# Reading the interface of a minibinder for E1B small T-antigen

Our target is the E1B protein, small T-antigen: MEYWSELQNYQSLRRLLELASARTSTCWRFCFGSTLSNVVYRVKQEYSSRFSELLARYPAVFVSLDLGHHVYFQEAVVRYLDFSTPGRAVSAIAFICFVLDRWSAQTRLSPGYTLDYLTMSLWRAMLRKRRVSGFSPARPPHGLDPVLEESELEEEENPRAGLDPPAE

We start from this minibinder: SPSKEERDKMEAENMLSKFLNKKEPNAEDIKKFLEKLKKKFGKNNKGYKDAKELLKDYYGDKYKEVFQ

The predicted pose of the binder on its target:
């Protein structure tokens, strides 16, 4: 059972990502999925086109992950994850789960490695961002969390709905 | 084909995912959402109970009156 308080536990987060991923069959998820994992899965599916668009802005992301050039992934994706609300946390986790699916489909790296790397990245980001969630960075580098919140919740809410990563 | 119980659980999860992806809720938003689920699926529905437990896990300390 993956409750919010359990997300700071690495193994609980790892299980959540696995249950929401393409590695878990529809039948298995139907029988053994937790409510939180099912919600993450639904957000992943609902926003898959938006997630694809975001990743398309970083065409080297999977090559960089395969080569162990982790700074690129950390700076392009992980730095922008927002966990300040349950909806933002769900969206952030769903996006990382989408990355897991796409990386798994094209990498020769082991399934265990890819899941653990993304779980660790997410887990560290959740712990770090929790401590700074009361501070609004001046440069949201266009993680899907703010955009997903805007596109789903309030279409008029934020003129930054189209904010892109810095062009530089 | 999924049973009625399975369809109701799936719909409750869909409604929960949409609720969570809206703006940060206050106590009234959560109360209205939980009443909406209860009216639609009944107080004994697993999807309703699970959604309530998940929201209580996060918001229970902040909005204790909502979950009594």
């Amino acid at each position: 059972m993956e409750y919010w308080s359990e997300l700071q536990n690495y193994q609980s987060l790892r299980r959540l990502l696995e249950l929401a991923s393409a590695r878990t069959s529809t039948c298995w998820r139907f029988c053994f999925g937790s409510t939180l994992s099912n919600v993450v899965y639904r957000v992943k599916q609902e926003y898959s086109s938006r997630f694809s668009e975001l990743l398309a802005r970083y065409p080297a992301v999977f090559v960089s992950l395969d080569l162990g050039h982790h700074v690129y992934f950390q700076e392009a994706v992980v730095r922008y994850l927002d966990f300040s609300t349950p909806g933002r946390a769900v969206s952030a986790i769903a996006f990382i789960c989408f990355v897991l699916d796409r990386w798994s489909a094209q990498t020769r790296l082991s399934p265990g490695y890819t899941l653990d790397y993304l779980t660790m990245s997410l887990w560290r980001a959740m712990l770090r961002k929790r401590r700074v969630s009361g501070f609004s960075p001046a440069r949201p580098p266009h993680g899907l969390d703010p955009v997903l919140e805007e596109s789903e919740l309030e279409e008029e809410e934020n003129p930054r709905a189209g904010l892109d990563p810095p062009a530089e | 084909s999924p049973s009625k119980e399975e369809r109701d659980k799936m719909e409750a999860e869909n409604m929960l995912s949409k609720f969570l992806n809206k703006k940060e809720p206050n106590a009234e938003d959560i109360k209205k959402f939980l009443e909406k689920l209860k009216k639609k699926f009944g107080k004994n529905n697993k999807g309703y109970k699970d959604a309530k437990e998940l929201l209580k896990d996060y918001y229970g300390d902040k909005y204790k009156e909502v979950f009594q």

Every structure and binding change here is a computer prediction, not an experimental observation.

## Round 1: N21M + Y58H

Each round mutates the best design so far, our template. In binder helix 1, Asn21 hydrogen-bonds to target Ser91; in helix 3, Tyr58 rests against target Trp4 and Pro86. Changing both is expected to hurt binding. No reliable complex emerges, so we cannot divide the blame and keep the starting design.

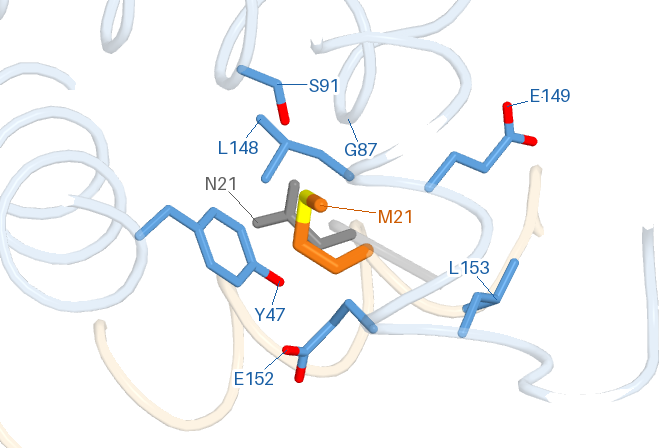
N21M on the template's pose, with the old side chain gray, the new one orange, and target residues including Tyr47, Gly87 and Ser91 blue. The close-ups each come from a single predicted structure, whose polar contacts are dashed; a bond that most other predictions lack is treated as absent in the text.

## Round 2: L20F + K23R + D57A

Binder Leu20 shares a backbone hydrogen bond with target Gly87, and loop residue Lys23 has no lasting partner. Binder Asp57 touches target Tyr3 and hydrogen-bonds to Trp4 and Ser5. This trio is expected to hurt. The binder's placement is uncertain, though alanine could not supply aspartate's side-chain hydrogen bonds.

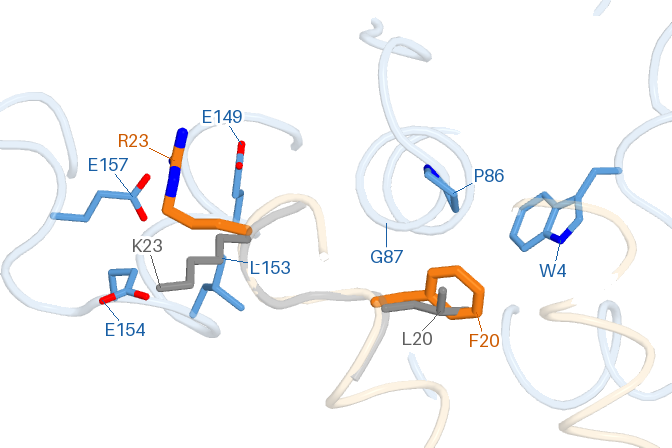
L20F + K23R on the template's pose, near target Trp4, Pro86 and Gly87.

## Round 3: N21H + E24I + D57K

Now we replace Asn21, bonded to target Ser91; loop residue Glu24, against target Thr85; and Asp57, beside the target's N-terminus. We expect this to hurt badly. Losing two negative charges may matter, but we have no dependable structure to consult.

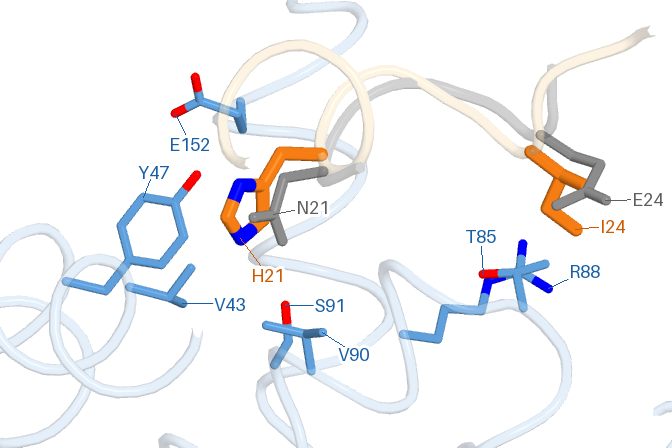
N21H + E24I on the template's pose, near target Tyr47, Thr85 and Ser91.

## Round 4: E6R + Y59V

Binder Glu6, early in helix 1, lies against target Phe30, while Tyr59 in helix 3 covers target Pro86. The pair is expected to hurt. The geometry is unresolved, but aromatic rings stack well on proline, and valine may be a poor substitute.

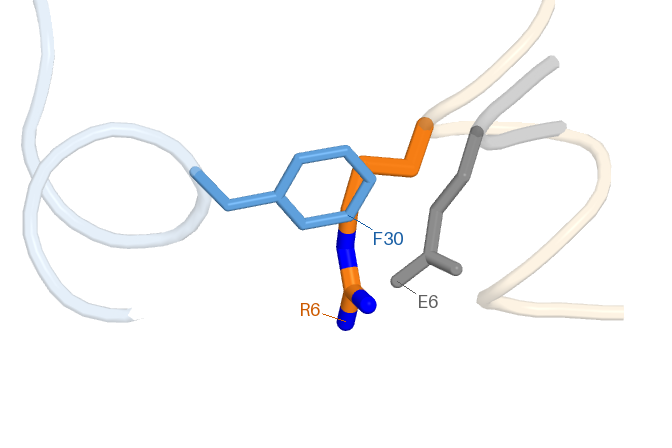
E6R on the template's pose, beside target Phe30.

## Round 5: K18I + L20R + K22L

Along helix 1, Lys18 forms a salt bridge with target Glu46, Leu20 bonds to target Gly87, and Lys22 has no regular contact. These mutations are expected to hurt severely. Without a trustworthy pose, we can only suspect that arginine brings charge into greasy surroundings.

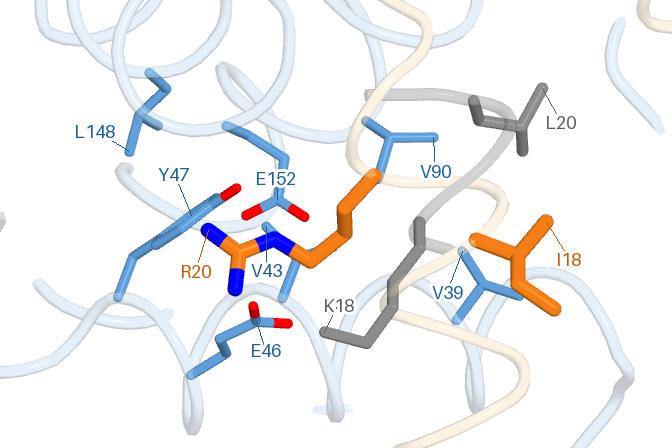
K18I + L20R on the template's pose, near target Val39, Glu46 and Val90.

## Round 6: S17A + N21M + A51V

Binder Ser17 grazes target Val39, Arg42 and Val43, Asn21 bonds to target Ser91, and Ala51 in helix 3 has no steady partner. Together, the mutations are expected to help greatly, and all three enter the template.

Met21 nestles among target Val43, Tyr47, Gly87 and Val90. Ala17 keeps serine's light contacts, and Val51 brushes target Thr35. Polar links to target Thr35, Arg42 and Glu46 disappear, so hydrophobic burial plausibly outweighs them. Remember, though, that N21M also appears in round 1: its companions matter.

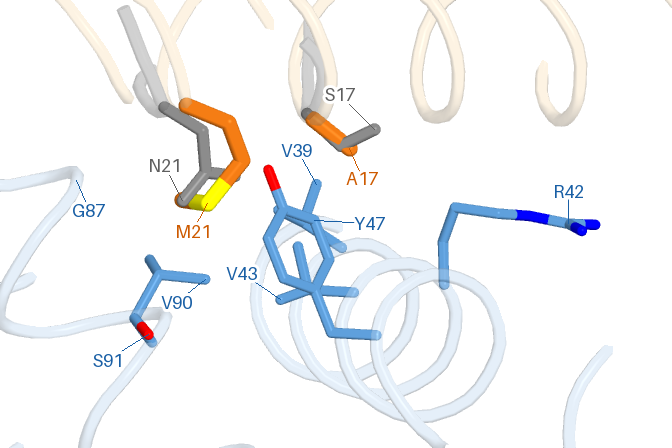
S17A + N21M among target Val39, Val43, Tyr47, Gly87 and Val90.

## Round 7: L16T + Y58I + Y59I

Leu16 in helix 1 meets target Val39. Both binder tyrosines touch target Pro86, with Tyr58 also reaching target Trp4. Shrinking all three is expected to hurt. Thr16 and Ile58 keep those partners, but Ile59 only skims the surface. The binder shifts, and Met21 loses target Gly87 and Val90, which may explain the cost.

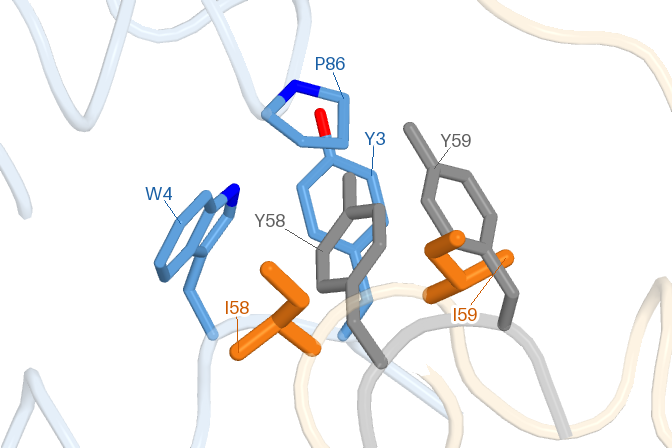
Y58I + Y59I near target Tyr3, Trp4 and Pro86, with the old binder overlaid on the new pose.

## Round 8: N14Q + Y58M

Asn14 in helix 1 leans on target Arg42, and Tyr58 on target Trp4 and Pro86. We expect this pair to help substantially, and carry both forward.

Gln14 keeps its contact and adds a hydrogen bond to target Glu46, probably through its extra reach. Met58 holds Pro86 but releases Trp4. Elsewhere, binder Glu24 gains a hydrogen bond to target Thr85, and Met21 reaches target Ser91. Neither mutation can claim the credit alone.

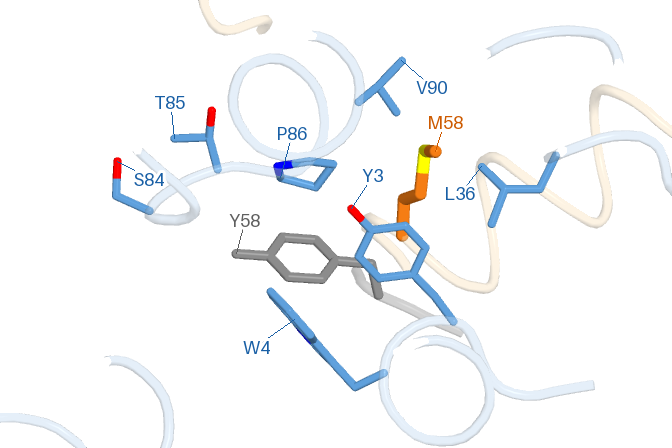
Y58M near target Tyr3, Trp4, Leu36 and Pro86.

## Round 9: K18G + M58R + Y59R

In our new template, Lys18 lies against target Glu46, while Met58 and Tyr59 share target Pro86. This combination is expected to hurt sharply, and it yields no convincing pose. Glycine may loosen the helix, and neighbouring arginines probably suit a nonpolar proline poorly.

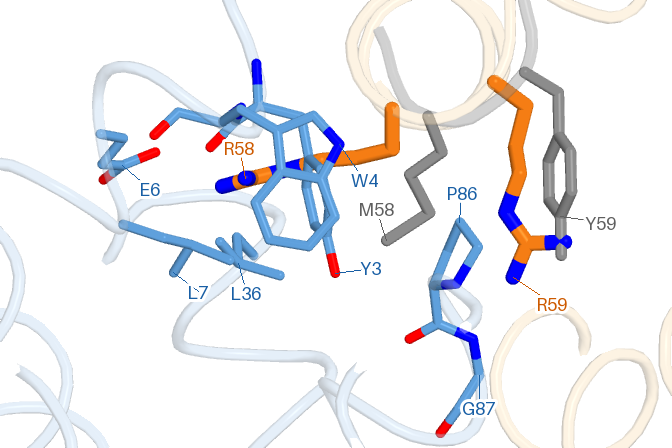
M58R + Y59R on the template's pose, near target Tyr3, Trp4 and Pro86.

## Round 10: E13L + D50H

Glu13 in helix 1 hydrogen-bonds to target Asn38, and Asp50 in helix 3 brushes target Thr35. Replacing them is expected to hurt a great deal. His50 remains peripheral, while Leu13 touches Asn38 without the hydrogen bond. That loss may contribute, as may binder Gln14 leaving target Arg42.

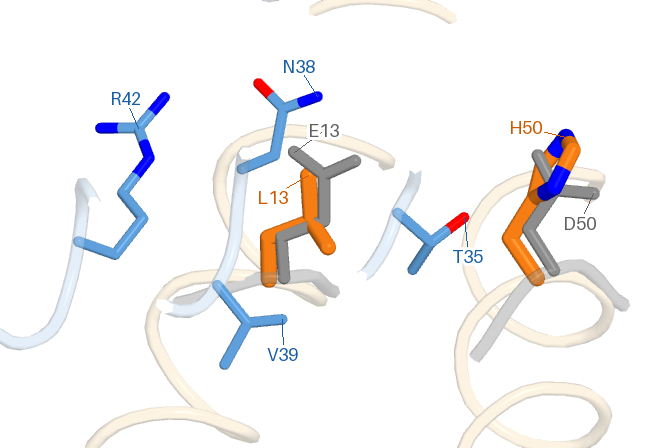
E13L + D50H near target Thr35, Asn38, Val39 and Arg42.

## Round 11: K18A + L20Y

Binder Lys18 contacts target Glu46, and Leu20 sits lightly by target Val39, Gly87 and Val90. The pair is expected to hurt heavily. Ala18 loses contact, and although Tyr20 presses against Val39 and Gly87, binder Met21 loses Gly87 and Val90. The larger ring may gain its foothold at its neighbour's expense.

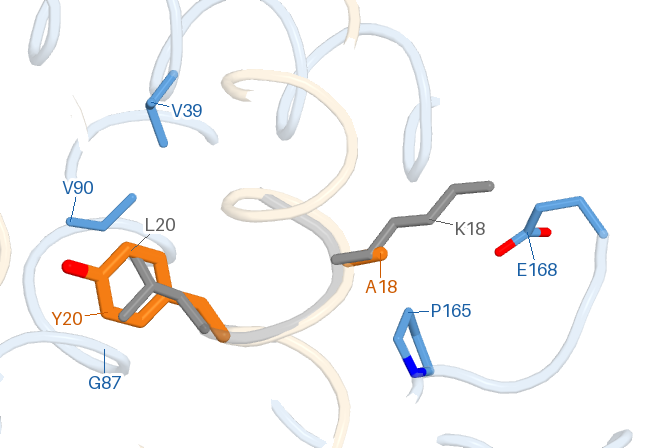
K18A + L20Y near target Val39, Gly87 and Val90, with the old binder overlaid on the new pose.

## Round 12: M21Y + E24L + M58V

Here we change Met21, in the patch around target Val43 and Val90; Glu24, bonded to target Thr85; and Met58, on target Pro86. We expect that to hurt badly. No clear arrangement emerges, but a rigid ring and a short branched chain may fit poorly where methionines do well.

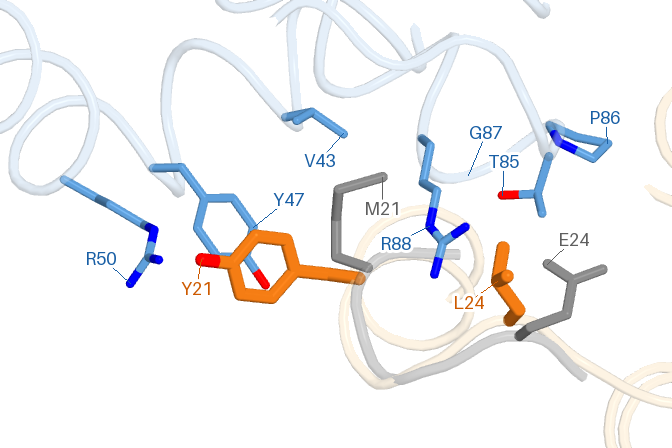
M21Y + E24L on the template's pose, near target Val43, Tyr47 and Thr85.

## Round 13: M10Q + E24L + V51S

Met10 in helix 1 rests on target Phe30, Glu24 bonds to target Thr85, and Val51 grazes target Thr35. The set is expected to hurt. Gln10 retains only glancing contacts, Leu24 touches Thr85 without bonding, and Ser51 disengages. Several small losses probably add up.

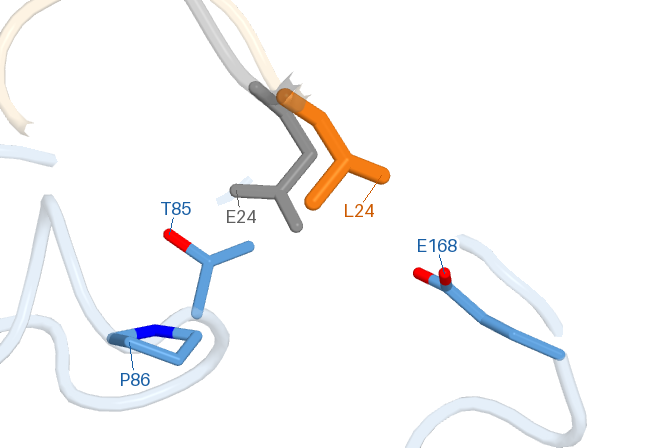
E24L near target Thr85 and Pro86.

## Round 14: E13L + Y59V

We return to binder Glu13, bonded to target Asn38, and Tyr59, against target Pro86. This pairing is expected to hurt severely. Leu13 again lacks the hydrogen bond, Val59 falls out of contact, and binder Glu24 loses its bond to target Thr85. Weakening both helices' contacts at once may explain the size.

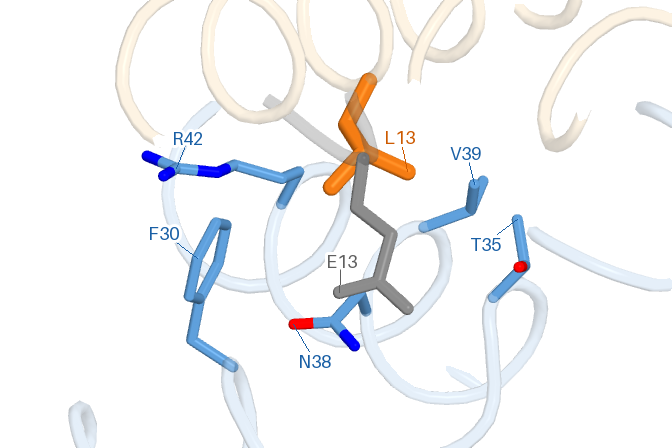
E13L near target Phe30, Asn38 and Arg42.

## Round 15: E6K + K9V

Early in helix 1, Glu6 touches target Phe30, and Lys9 skims target Phe30, Gly33 and Asn38. These mutations are expected to make little difference, so the template stays. Lys6 still meets Phe30, while Val9 has no lasting contact. This edge seems tolerant of charge changes.

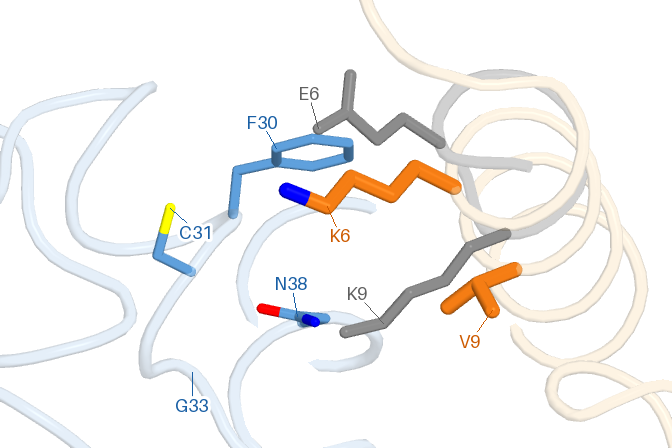
E6K + K9V near target Phe30, Gly33 and Asn38.

## Round 16: Q14L + A17F + K18Y

Binder Gln14 and Lys18 both engage target Glu46, while Ala17 sits lightly against target Val39, Arg42 and Val43. The replacements are expected to hurt greatly. Leu14 loses the hydrogen bond, Tyr18 leaves Glu46, and Phe17 presses on Val43. The binder shifts and Met21 loses target Tyr47 and Ser91, perhaps because the ring at 17 acts as a wedge.

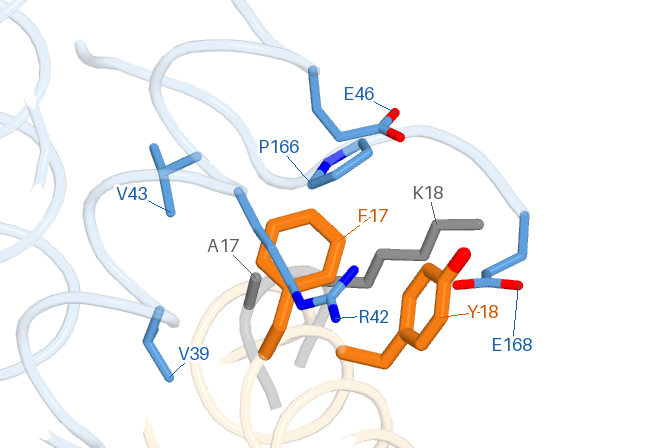
A17F + K18Y near target Val39, Arg42, Val43 and Glu46.

## Round 17: K49L + M58F

In helix 3, Lys49 has no stable partner, and Met58 touches target Pro86. We expect this pair neither to help nor to hurt, and keep the template. Leu49 stays unengaged, while Phe58 holds Pro86 and adds target Tyr3. Binder Glu24 loses its hydrogen bond, possibly offsetting that gain.

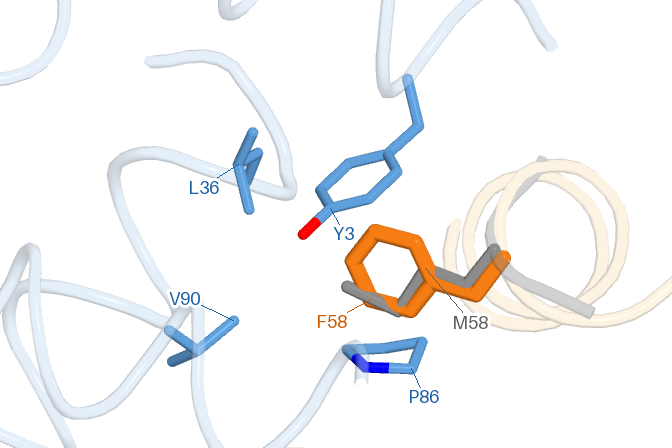
M58F near target Tyr3, Leu36, Pro86 and Val90.

## Round 18: E6S + Q14K + D57K

Binder Glu6 touches target Phe30, Gln14 meets target Arg42 and Glu46, and Asp57 rests on target Tyr3. Binding is expected to stay about the same, and the template stands. Ser6 loses contact and Lys57 only brushes Tyr3, but Lys14 keeps Arg42 and forms a salt bridge with Glu46, which may compensate.

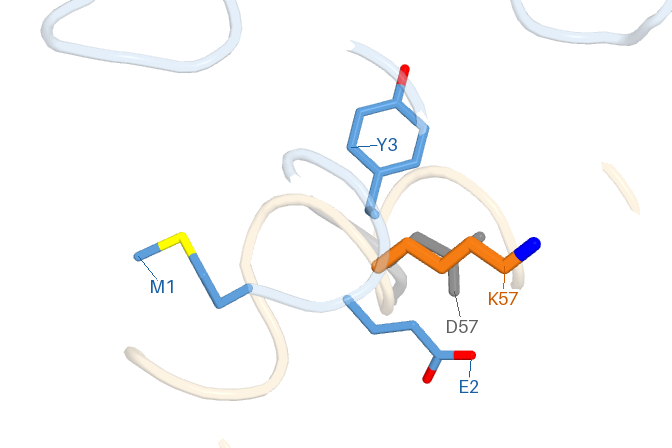
D57K near target Met1, Glu2 and Tyr3.

## S17A + N21M + A51V + N14Q + Y58M: what this target wants

Our best design comes from round 8 and is predicted to bind far better than the start: SPSKEERDKMEAEQMLAKFLMKKEPNAEDIKKFLEKLKKKFGKNNKGYKDVKELLKDMYGDKYKEVFQ

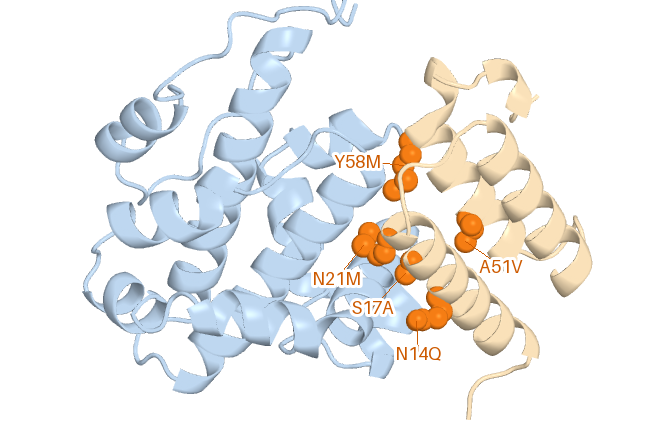
The final complex, with the target pale blue, the binder pale orange, and side chains that differ from the start as orange spheres.

The predictions favor a flexible hydrophobic methionine at binder position 21, reaching target Val43, Tyr47, Gly87, Val90 and Ser91. Nearby, they favor a small residue at 17 and leucines at 16 and 20. Against target Pro86, they prefer methionine or phenylalanine at binder position 58, with tyrosine retained at 59. Binder Met10 covers target Phe30, while positions 6, 9 and 49 look more forgiving.

Around this packing, the predictions favor polar partners on the binder: Glu13 for target Asn38, glutamine or lysine at 14 alongside Lys18 for target Glu46, and Glu24 for target Thr85.

Because mutations always arrive together here, each preference is an inference. Still, the predictions argue against rings at 17, 20 or 21, arginine or beta-branched residues at 58 and 59, and greasy replacements for those polar partners.